Designing a small protein against an acidic edge of phosphoglycolate phosphatase

How does a small protein hold on to a surface crowded with carboxylates? Charged groups are comfortable in water, and a binder has to offer them something at least as good. Our site, on phosphoglycolate phosphatase from Companilactobacillus, has a short exposed strand, several glutamates around it, and a phenylalanine on a neighboring helix.

The target sequence is: MKYIFFDFDGTIANTKLGTVKALAYMAQTLKLDDLGPDTYQKFIGPAITESLGKFYPDLPKSRYQEAIDAYDAYYKTEGLYQLTLYPQIEDVLAALKDDGYQLYISSAKVESLIKKLITHLNLDDYFTGLYGASEDEITRSSKEDILKYALENAQAKKDESIIIGDRATDIIGGIKNNIHTLGITYGFGSFQELREAGAESILEDPTELPSEIRSF

We begin with this 65-residue minibinder: MRLRSRFYYDDDASAADAERIRERGLERLEDLLAAAGVDDYDVLDETKRDADGRSFHEFTIDERR

Here is the predicted structure of the unmutated complex.
Amino acid sequence: MKYIFFDFDGTIANTKLGTVKALAYMAQTLKLDDLGPDTYQKFIGPAITESLGKFYPDLPKSRYQEAIDAYDAYYKTEGLYQLTLYPQIEDVLAALKDDGYQLYISSAKVESLIKKLITHLNLDDYFTGLYGASEDEITRSSKEDILKYALENAQAKKDESIIIGDRATDIIGGIKNNIHTLGITYGFGSFQELREAGAESILEDPTELPSEIRSF
Amino acid sequence: MRLRSRFYYDDDASAADAERIRERGLERLEDLLAAAGVDDYDVLDETKRDADGRSFHEFTIDERR
Repeated sequence: MKYIFFDFDGTIANTKLGTVKALAYMAQTLKLDDLGPDTYQKFIGPAITESLGKFYPDLPKSRYQEAIDAYDAYYKTEGLYQLTLYPQIEDVLAALKDDGYQLYISSAKVESLIKKLITHLNLDDYFTGLYGASEDEITRSSKEDILKYALENAQAKKDESIIIGDRATDIIGGIKNNIHTLGITYGFGSFQELREAGAESILEDPTELPSEIRSF
Repeated sequence: MRLRSRFYYDDDASAADAERIRERGLERLEDLLAAAGVDDYDVLDETKRDADGRSFHEFTIDERR
């Protein structure tokens, strides 16, 4: 194992507050039902268009850009820095770097926002590359496509690469790119969703990451 | 599939309190596995210390195929 790809939301940082508020703002702006924070938490991970289709099935696809624009109007101004690091995650990143791994972000969040967030959190020195969604959140937006893009830009060997994420889309994206998969339950997904997605290993505590990665 | 989980206890915990934490931790994991339909697995239970000297019970669960 040499190349470690992390999701950001639900894996490095708890982004629930900013995301839920941005989705509530989107619903108000589009005059949609407010689905509440527990449902909105399930939007964290998948591409926003996938979640709109699932949770607002009556919203016509012609209105998806309107929804994205409303979400972004709040998120890029009010919501972006409404987050916290998960406990001990910085110590874990330091330990993995000291073990000689190359660390990357591969996230459905827009890449320019990932770069701002990593600088805001003082995490720049841990990561060799930061890879995210395209600015339009459509051209490159699925976890599979983003991970493929990340692997190519990192020049990572697939058999020496692992994706670490909290949602089924992370695991499925890893499987479709033929890399190793590790699910974590301390984020927004469930044990059941990670197991059903086919995760090779599942961890409940971020401090287990260095020893588990060495066992691959 | 492998599941790994840790349950920390205080350095000054009595043997009875440490055992209670272990039993509650295992029960929670068994409930989690049952809810997911996993009924055939091995359990490894280890007492360890982290880098800060904190004691924990670590369960490694390997699903049999």

Every structure and every verdict on binding here is computed, and none has been measured. Residues numbered up to 65 belong to the binder, and those from 191 upward to the target.

In the starting model, the binder's first strand pairs with the target's strand through backbone hydrogen bonds to Glu200 and Ile202. Its helix leans against target Phe191, and its arginines reach toward the glutamates. A script chooses the replacements, and each candidate is compared with the baseline, the leading design at that moment.

We start with tryptophan in place of Leu3 and asparagine in place of Arg4 on the first strand, plus valine in place of Leu33 and glutamine in place of Ala36 on the helix. The result is a large predicted loss, with no dependable docking. Leu3, Leu33 and Ala36 all touch target Phe191 in the baseline, and Arg4 forms a salt bridge with Glu212. Reshaping the nonpolar patch and removing the charge could each do harm.

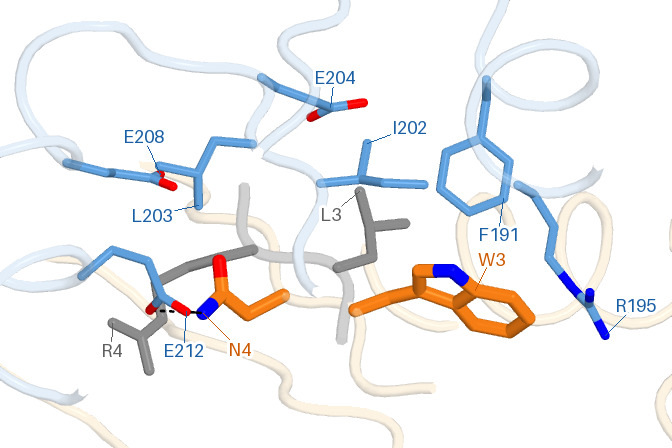
Asparagine at 4 and tryptophan at 3 near target Phe191, Ile202 and Glu212, with old side chains gray, new ones orange and target residues blue. Only one of the repeated predictions is pictured each time, with dashes for its possible hydrogen bonds; the text counts only contacts that most of the models share.

Next come alanine in place of Arg2 and asparagine in place of Ser5, both on the first strand. Computed binding goes down sharply, and the binder finds no settled position. Arg2 pairs with the target through its backbone, which alanine also has, though alanine favors strands less. Ser5 hydrogen-bonds to target Glu204, and the longer asparagine may not suit that spacing.

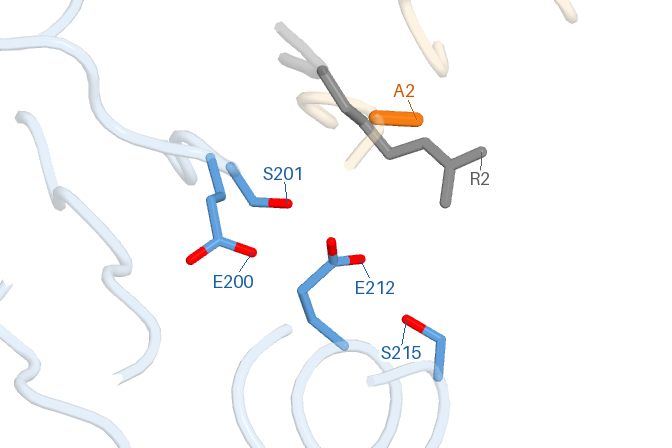
Alanine at 2, laid onto the baseline pose, near target Glu200, Ser201 and Glu212.

With threonine in place of Leu3 and lysine in place of Arg6, the candidate is expected to be a much weaker binder. No reliable complex emerges. Threonine offers less hydrocarbon than leucine to target Phe191 and Ile202. Lysine keeps the charge that Arg6 presents to Glu208, but lacks its broad hydrogen-bonding head. We cannot separate the two effects.

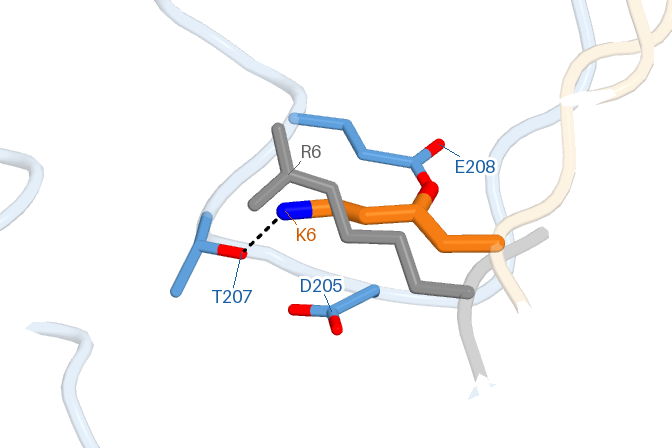
Lysine at 6 beside target Asp205, Thr207 and Glu208.

Now take asparagine in place of both Arg4 and the helix residue Arg28. Predicted affinity falls steeply, and the placement becomes uncertain. These arginines form salt bridges with target Glu212 and Glu204 respectively, and a short neutral amide has neither their reach nor their charge.

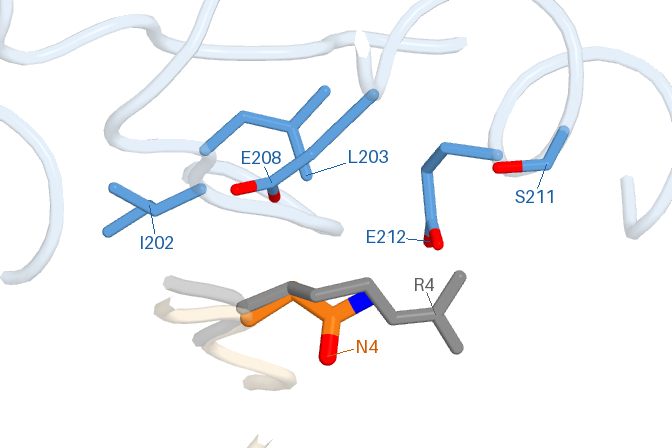
Asparagine at 4 near target Leu203, Glu208 and Glu212.

Another candidate has lysine in place of Arg4 and, on the helix, alanine in place of Arg24. This is a predicted gain. Lys4 keeps the salt bridge to target Glu212 and the contact with Leu203, while its backbone now bonds to Glu204 as well as Ile202. The backbone of Ser5 gains a bond to Glu208, although Ala36 loses touch with Gln192. Position 24 has no lasting contact either way. A slimmer cation may let the strands pair more fully, but alanine could also help by steadying the helix. Both replacements enter the baseline.

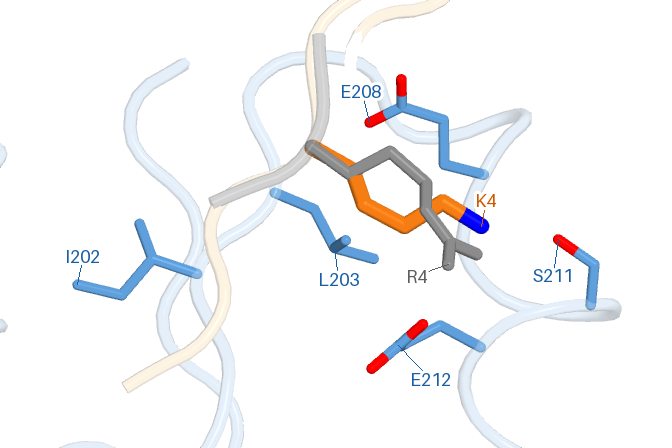
Lysine at 4 among target Ile202, Leu203 and Glu212.

Then we put arginine in place of Lys4 and isoleucine in place of Ser5. Computed binding drops a long way, leaving no trustworthy docking. The starting design docks with Arg4, so suspicion falls mainly on isoleucine, which trades the hydroxyl that bonds to target Glu204 for a bulky, branched hydrocarbon.

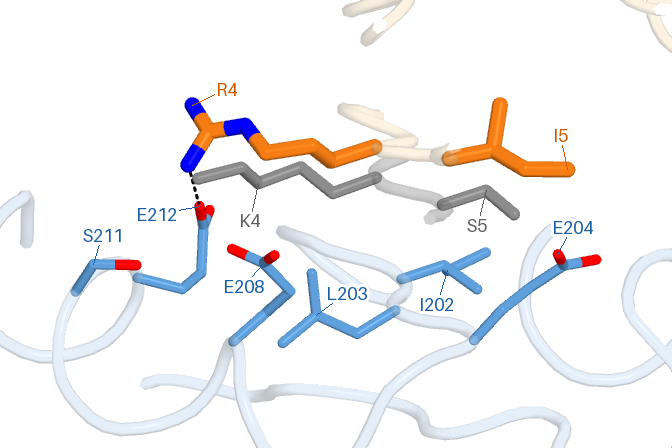
Arginine at 4 and isoleucine at 5 near target Glu204, Glu208 and Glu212.

Consider isoleucine in place of Leu3, tryptophan in place of Tyr8, methionine in place of Leu32 and alanine in place of Leu33. Together they give a large predicted loss, and the model cannot place the binder with confidence. Tyr8, on the first strand, only grazes target Asp205 and Thr207, but all three leucines rest against Phe191. The new residues there are still nonpolar, which suggests that shape and volume matter too.

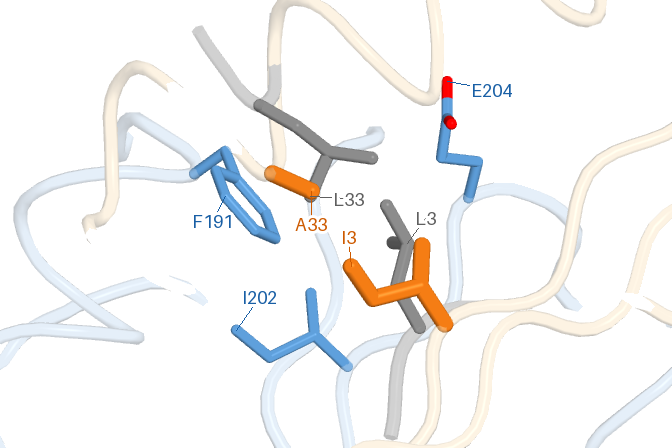
Isoleucine at 3 and alanine at 33 around target Phe191, Ile202 and Glu204.

With leucine in place of Arg2 and isoleucine in place of Leu33, predicted affinity falls. The complex holds together: Leu2 keeps the backbone bonds, Ile33 still meets target Phe191, and Ala36 regains Gln192. What disappears is the salt bridge that Arg2 makes with Glu212 in this baseline. That is a plausible cause, though a branched isoleucine may also sit less comfortably in the helix.

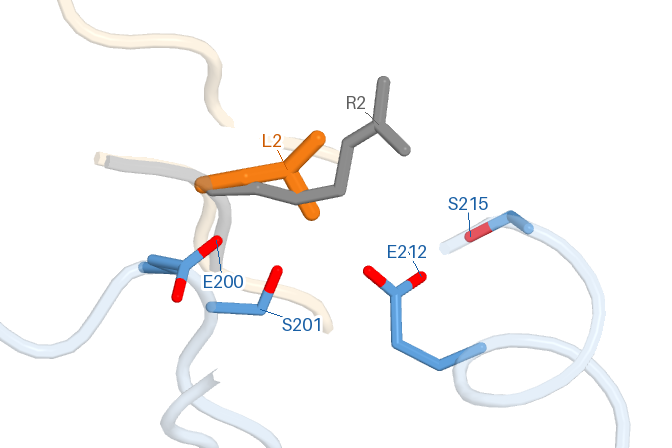
Leucine at 2 near target Glu200, Glu212 and Ser215.

Now we try phenylalanine in place of Leu32 and, on the third strand, arginine in place of Glu58. This is expected to be a far weaker binder. Yet Arg58 turns a like-charge encounter with target Glu208 into a salt bridge, Arg6 gains one with Asp205, and both Phe32 and Val38 touch Phe191. Meanwhile Lys4 loses its backbone bond to Glu204, and Ser5 loses its close fit against Glu204 and its backbone bond to Glu208. Perhaps the larger ring shifts the binder and loosens the strand pairing.

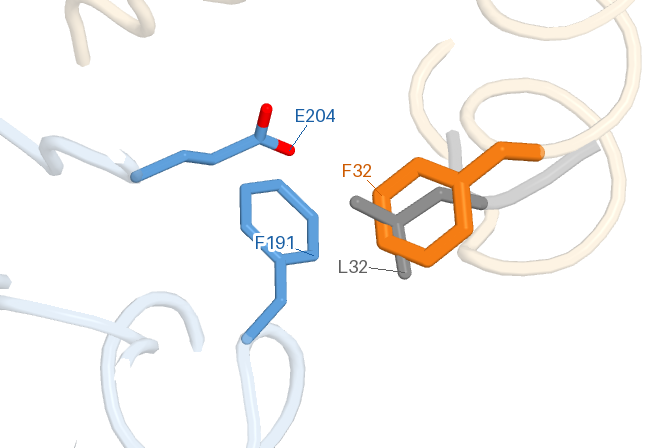
Phenylalanine at 32 beside target Phe191 and Glu204.

The next candidate carries glutamate in place of Arg2, phenylalanine in place of Lys4, proline in place of Ala36 and methionine in place of Glu63. Computed binding goes down heavily, with no credible arrangement of the pair. Target Glu212 loses its cationic partners and is offered an acid, while Arg195 loses its salt bridge to the third strand's Glu63. Proline may also distort the helix beside Phe191.

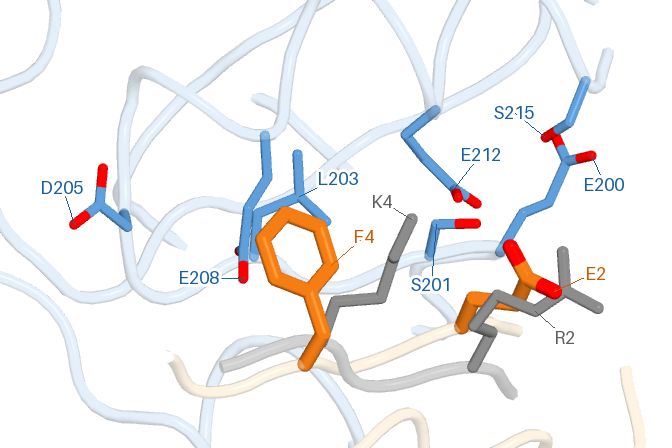
Phenylalanine at 4 and glutamate at 2, laid onto the baseline pose, near target Glu200, Leu203 and Glu212.

What about tyrosine in place of Arg2 and tryptophan in place of Ala36? We get a large predicted loss, and the docking is unresolved. Tyrosine cannot form a salt bridge with target Glu212, and tryptophan puts a double ring where a methyl group meets Phe191, so crowding is a reasonable guess.

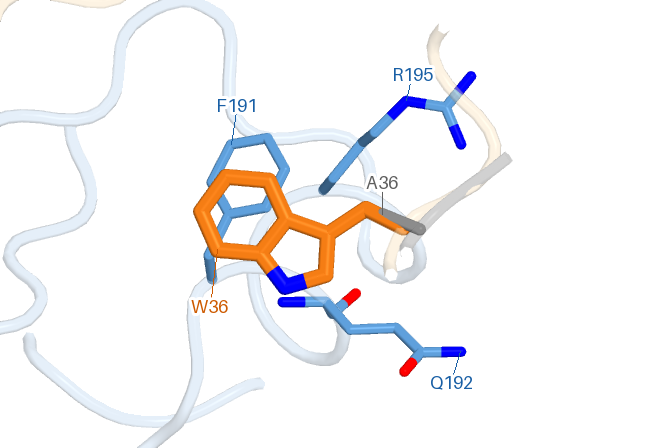
Tryptophan at 36, laid onto the baseline pose, near target Phe191, Gln192 and Arg195.

Arginine in place of Ala36 comes with aspartate in place of Glu58. Predicted affinity falls a great deal, again without a reliable complex. Aspartate retains the negative charge near target Glu208, and arginine brings a long cation to a small nonpolar contact with Phe191. Every larger residue at 36 has accompanied a predicted loss, though never as the sole replacement.

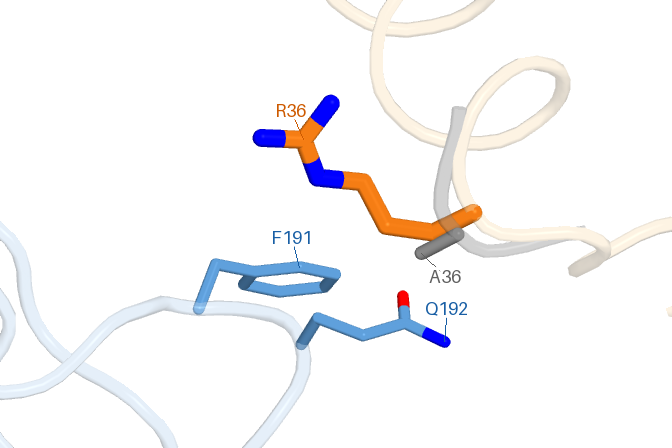
Arginine at 36 beside target Phe191 and Gln192.

We turn to arginine in place of both the helix residue Glu27 and Glu58. Computed binding goes up. Arg58 lies against target Glu208 and forms a salt bridge, replacing repulsion with attraction, even as Ser5 and Arg6 give up their backbone bonds to that glutamate. Position 27 makes no persistent contact, but its reversed charge may suit the acidic surface from a distance. This result also points to Phe32 as the likelier trouble in the earlier Arg58 candidate. Both arginines join the baseline.

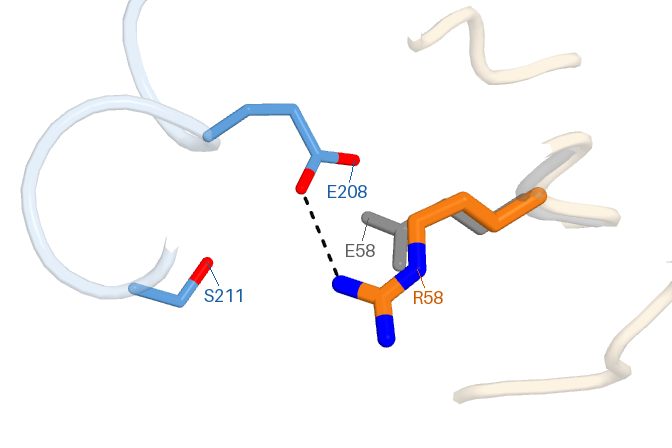
Arginine at 58 near target Glu208 and Ser211.

Glycine in place of Ala16, on the helix, and proline in place of Thr47, on the second strand, leave predicted affinity about unchanged. Either could unsettle a fold, but neither position engages the target before or after. The baseline stays as it is.

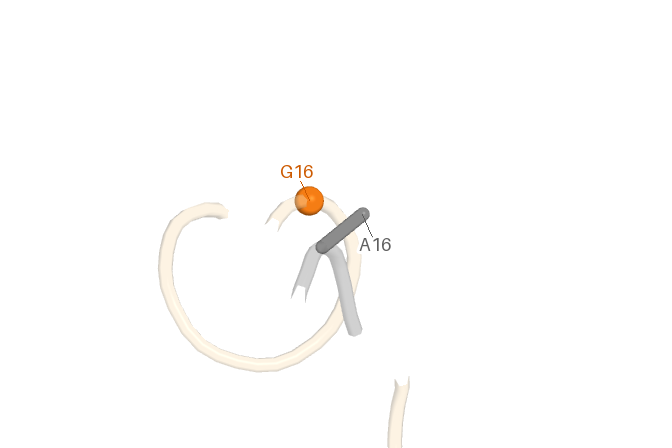
Glycine at 16, with no target residue close enough to draw.

With leucine in place of Arg6 and asparagine in place of Arg28, the candidate is expected to be a much weaker binder. Leu6 still touches target Asp205 and Glu208, but the hydrogen bond to Thr207 and the salt bridge to Glu208 are gone. Asn28 no longer holds Glu204. Touching these acids appears to be a poor substitute for pairing with their charges.

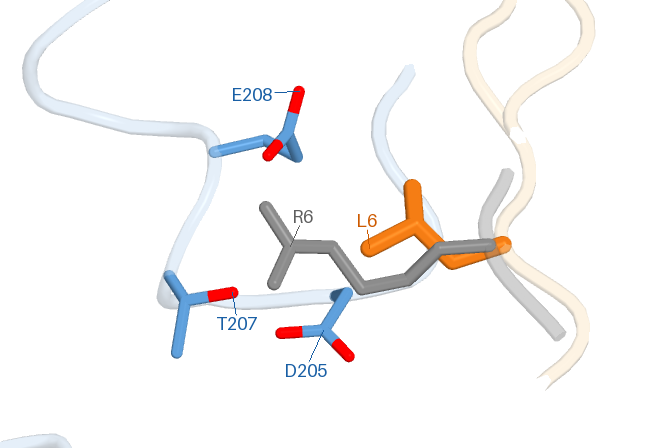
Leucine at 6 beside target Asp205, Thr207 and Glu208.

Now take alanine in place of Arg20 and valine in place of Ile21 on the helix, serine in place of Asp40 in a loop, and isoleucine in place of Asp45 on the second strand. The outcome is a predicted gain, and all four are kept. None of these positions has a sustained contact with the target, old or new, so the contacts do not explain it. A slightly less negative binder or a steadier fold is possible.

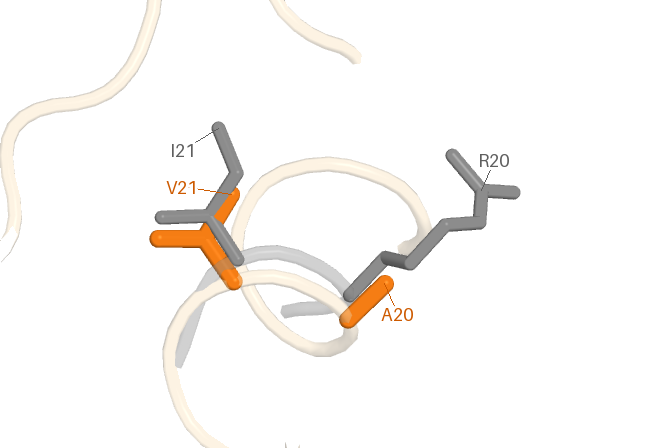
Alanine at 20 and valine at 21, with no target residue close enough to draw.

That candidate is the best of the series, with a confidently modelled interface and a large predicted gain over the start. It carries Lys4, Ala20, Val21, Ala24, Arg27, Ser40, Ile45 and Arg58.

Its sequence is: MRLKSRFYYDDDASAADAEAVREAGLRRLEDLLAAAGVDSYDVLIETKRDADGRSFHRFTIDERR

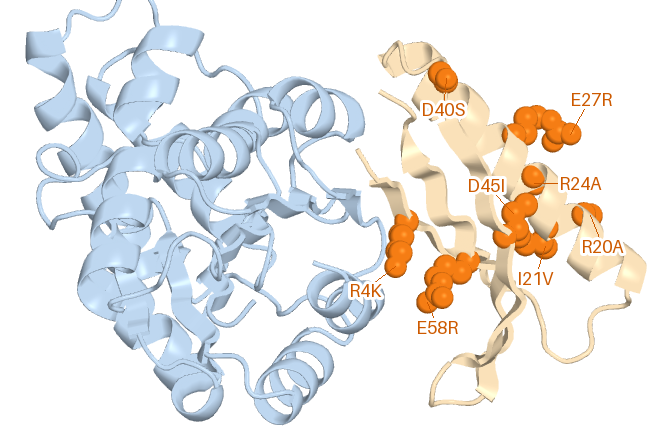
The final complex, target pale blue and binder pale orange, with side chains that differ from the start as orange spheres.

So what does this target want? The predictions favor a binder strand whose backbone, at positions 2 and 4, pairs with target Glu200, Ile202 and Glu204. They favor long cations facing the acids: Arg2 and Lys4 for Glu212, Arg6 and Arg58 for Glu208, and Arg28 for Glu204, which also takes a hydrogen bond from the small Ser5. Around target Phe191 they favor a fitted nonpolar patch of Met1, Leu3, Leu32, Leu33 and the compact Ala36, with Val38 and the acidic Glu63 meeting Arg195.

They disfavor neutralizing those cations, leaving an acid opposite Glu208, enlarging positions 5, 32 or 36, and trimming the leucines. Since the replacements always come in groups, this pattern is firmer than the verdict on any single residue.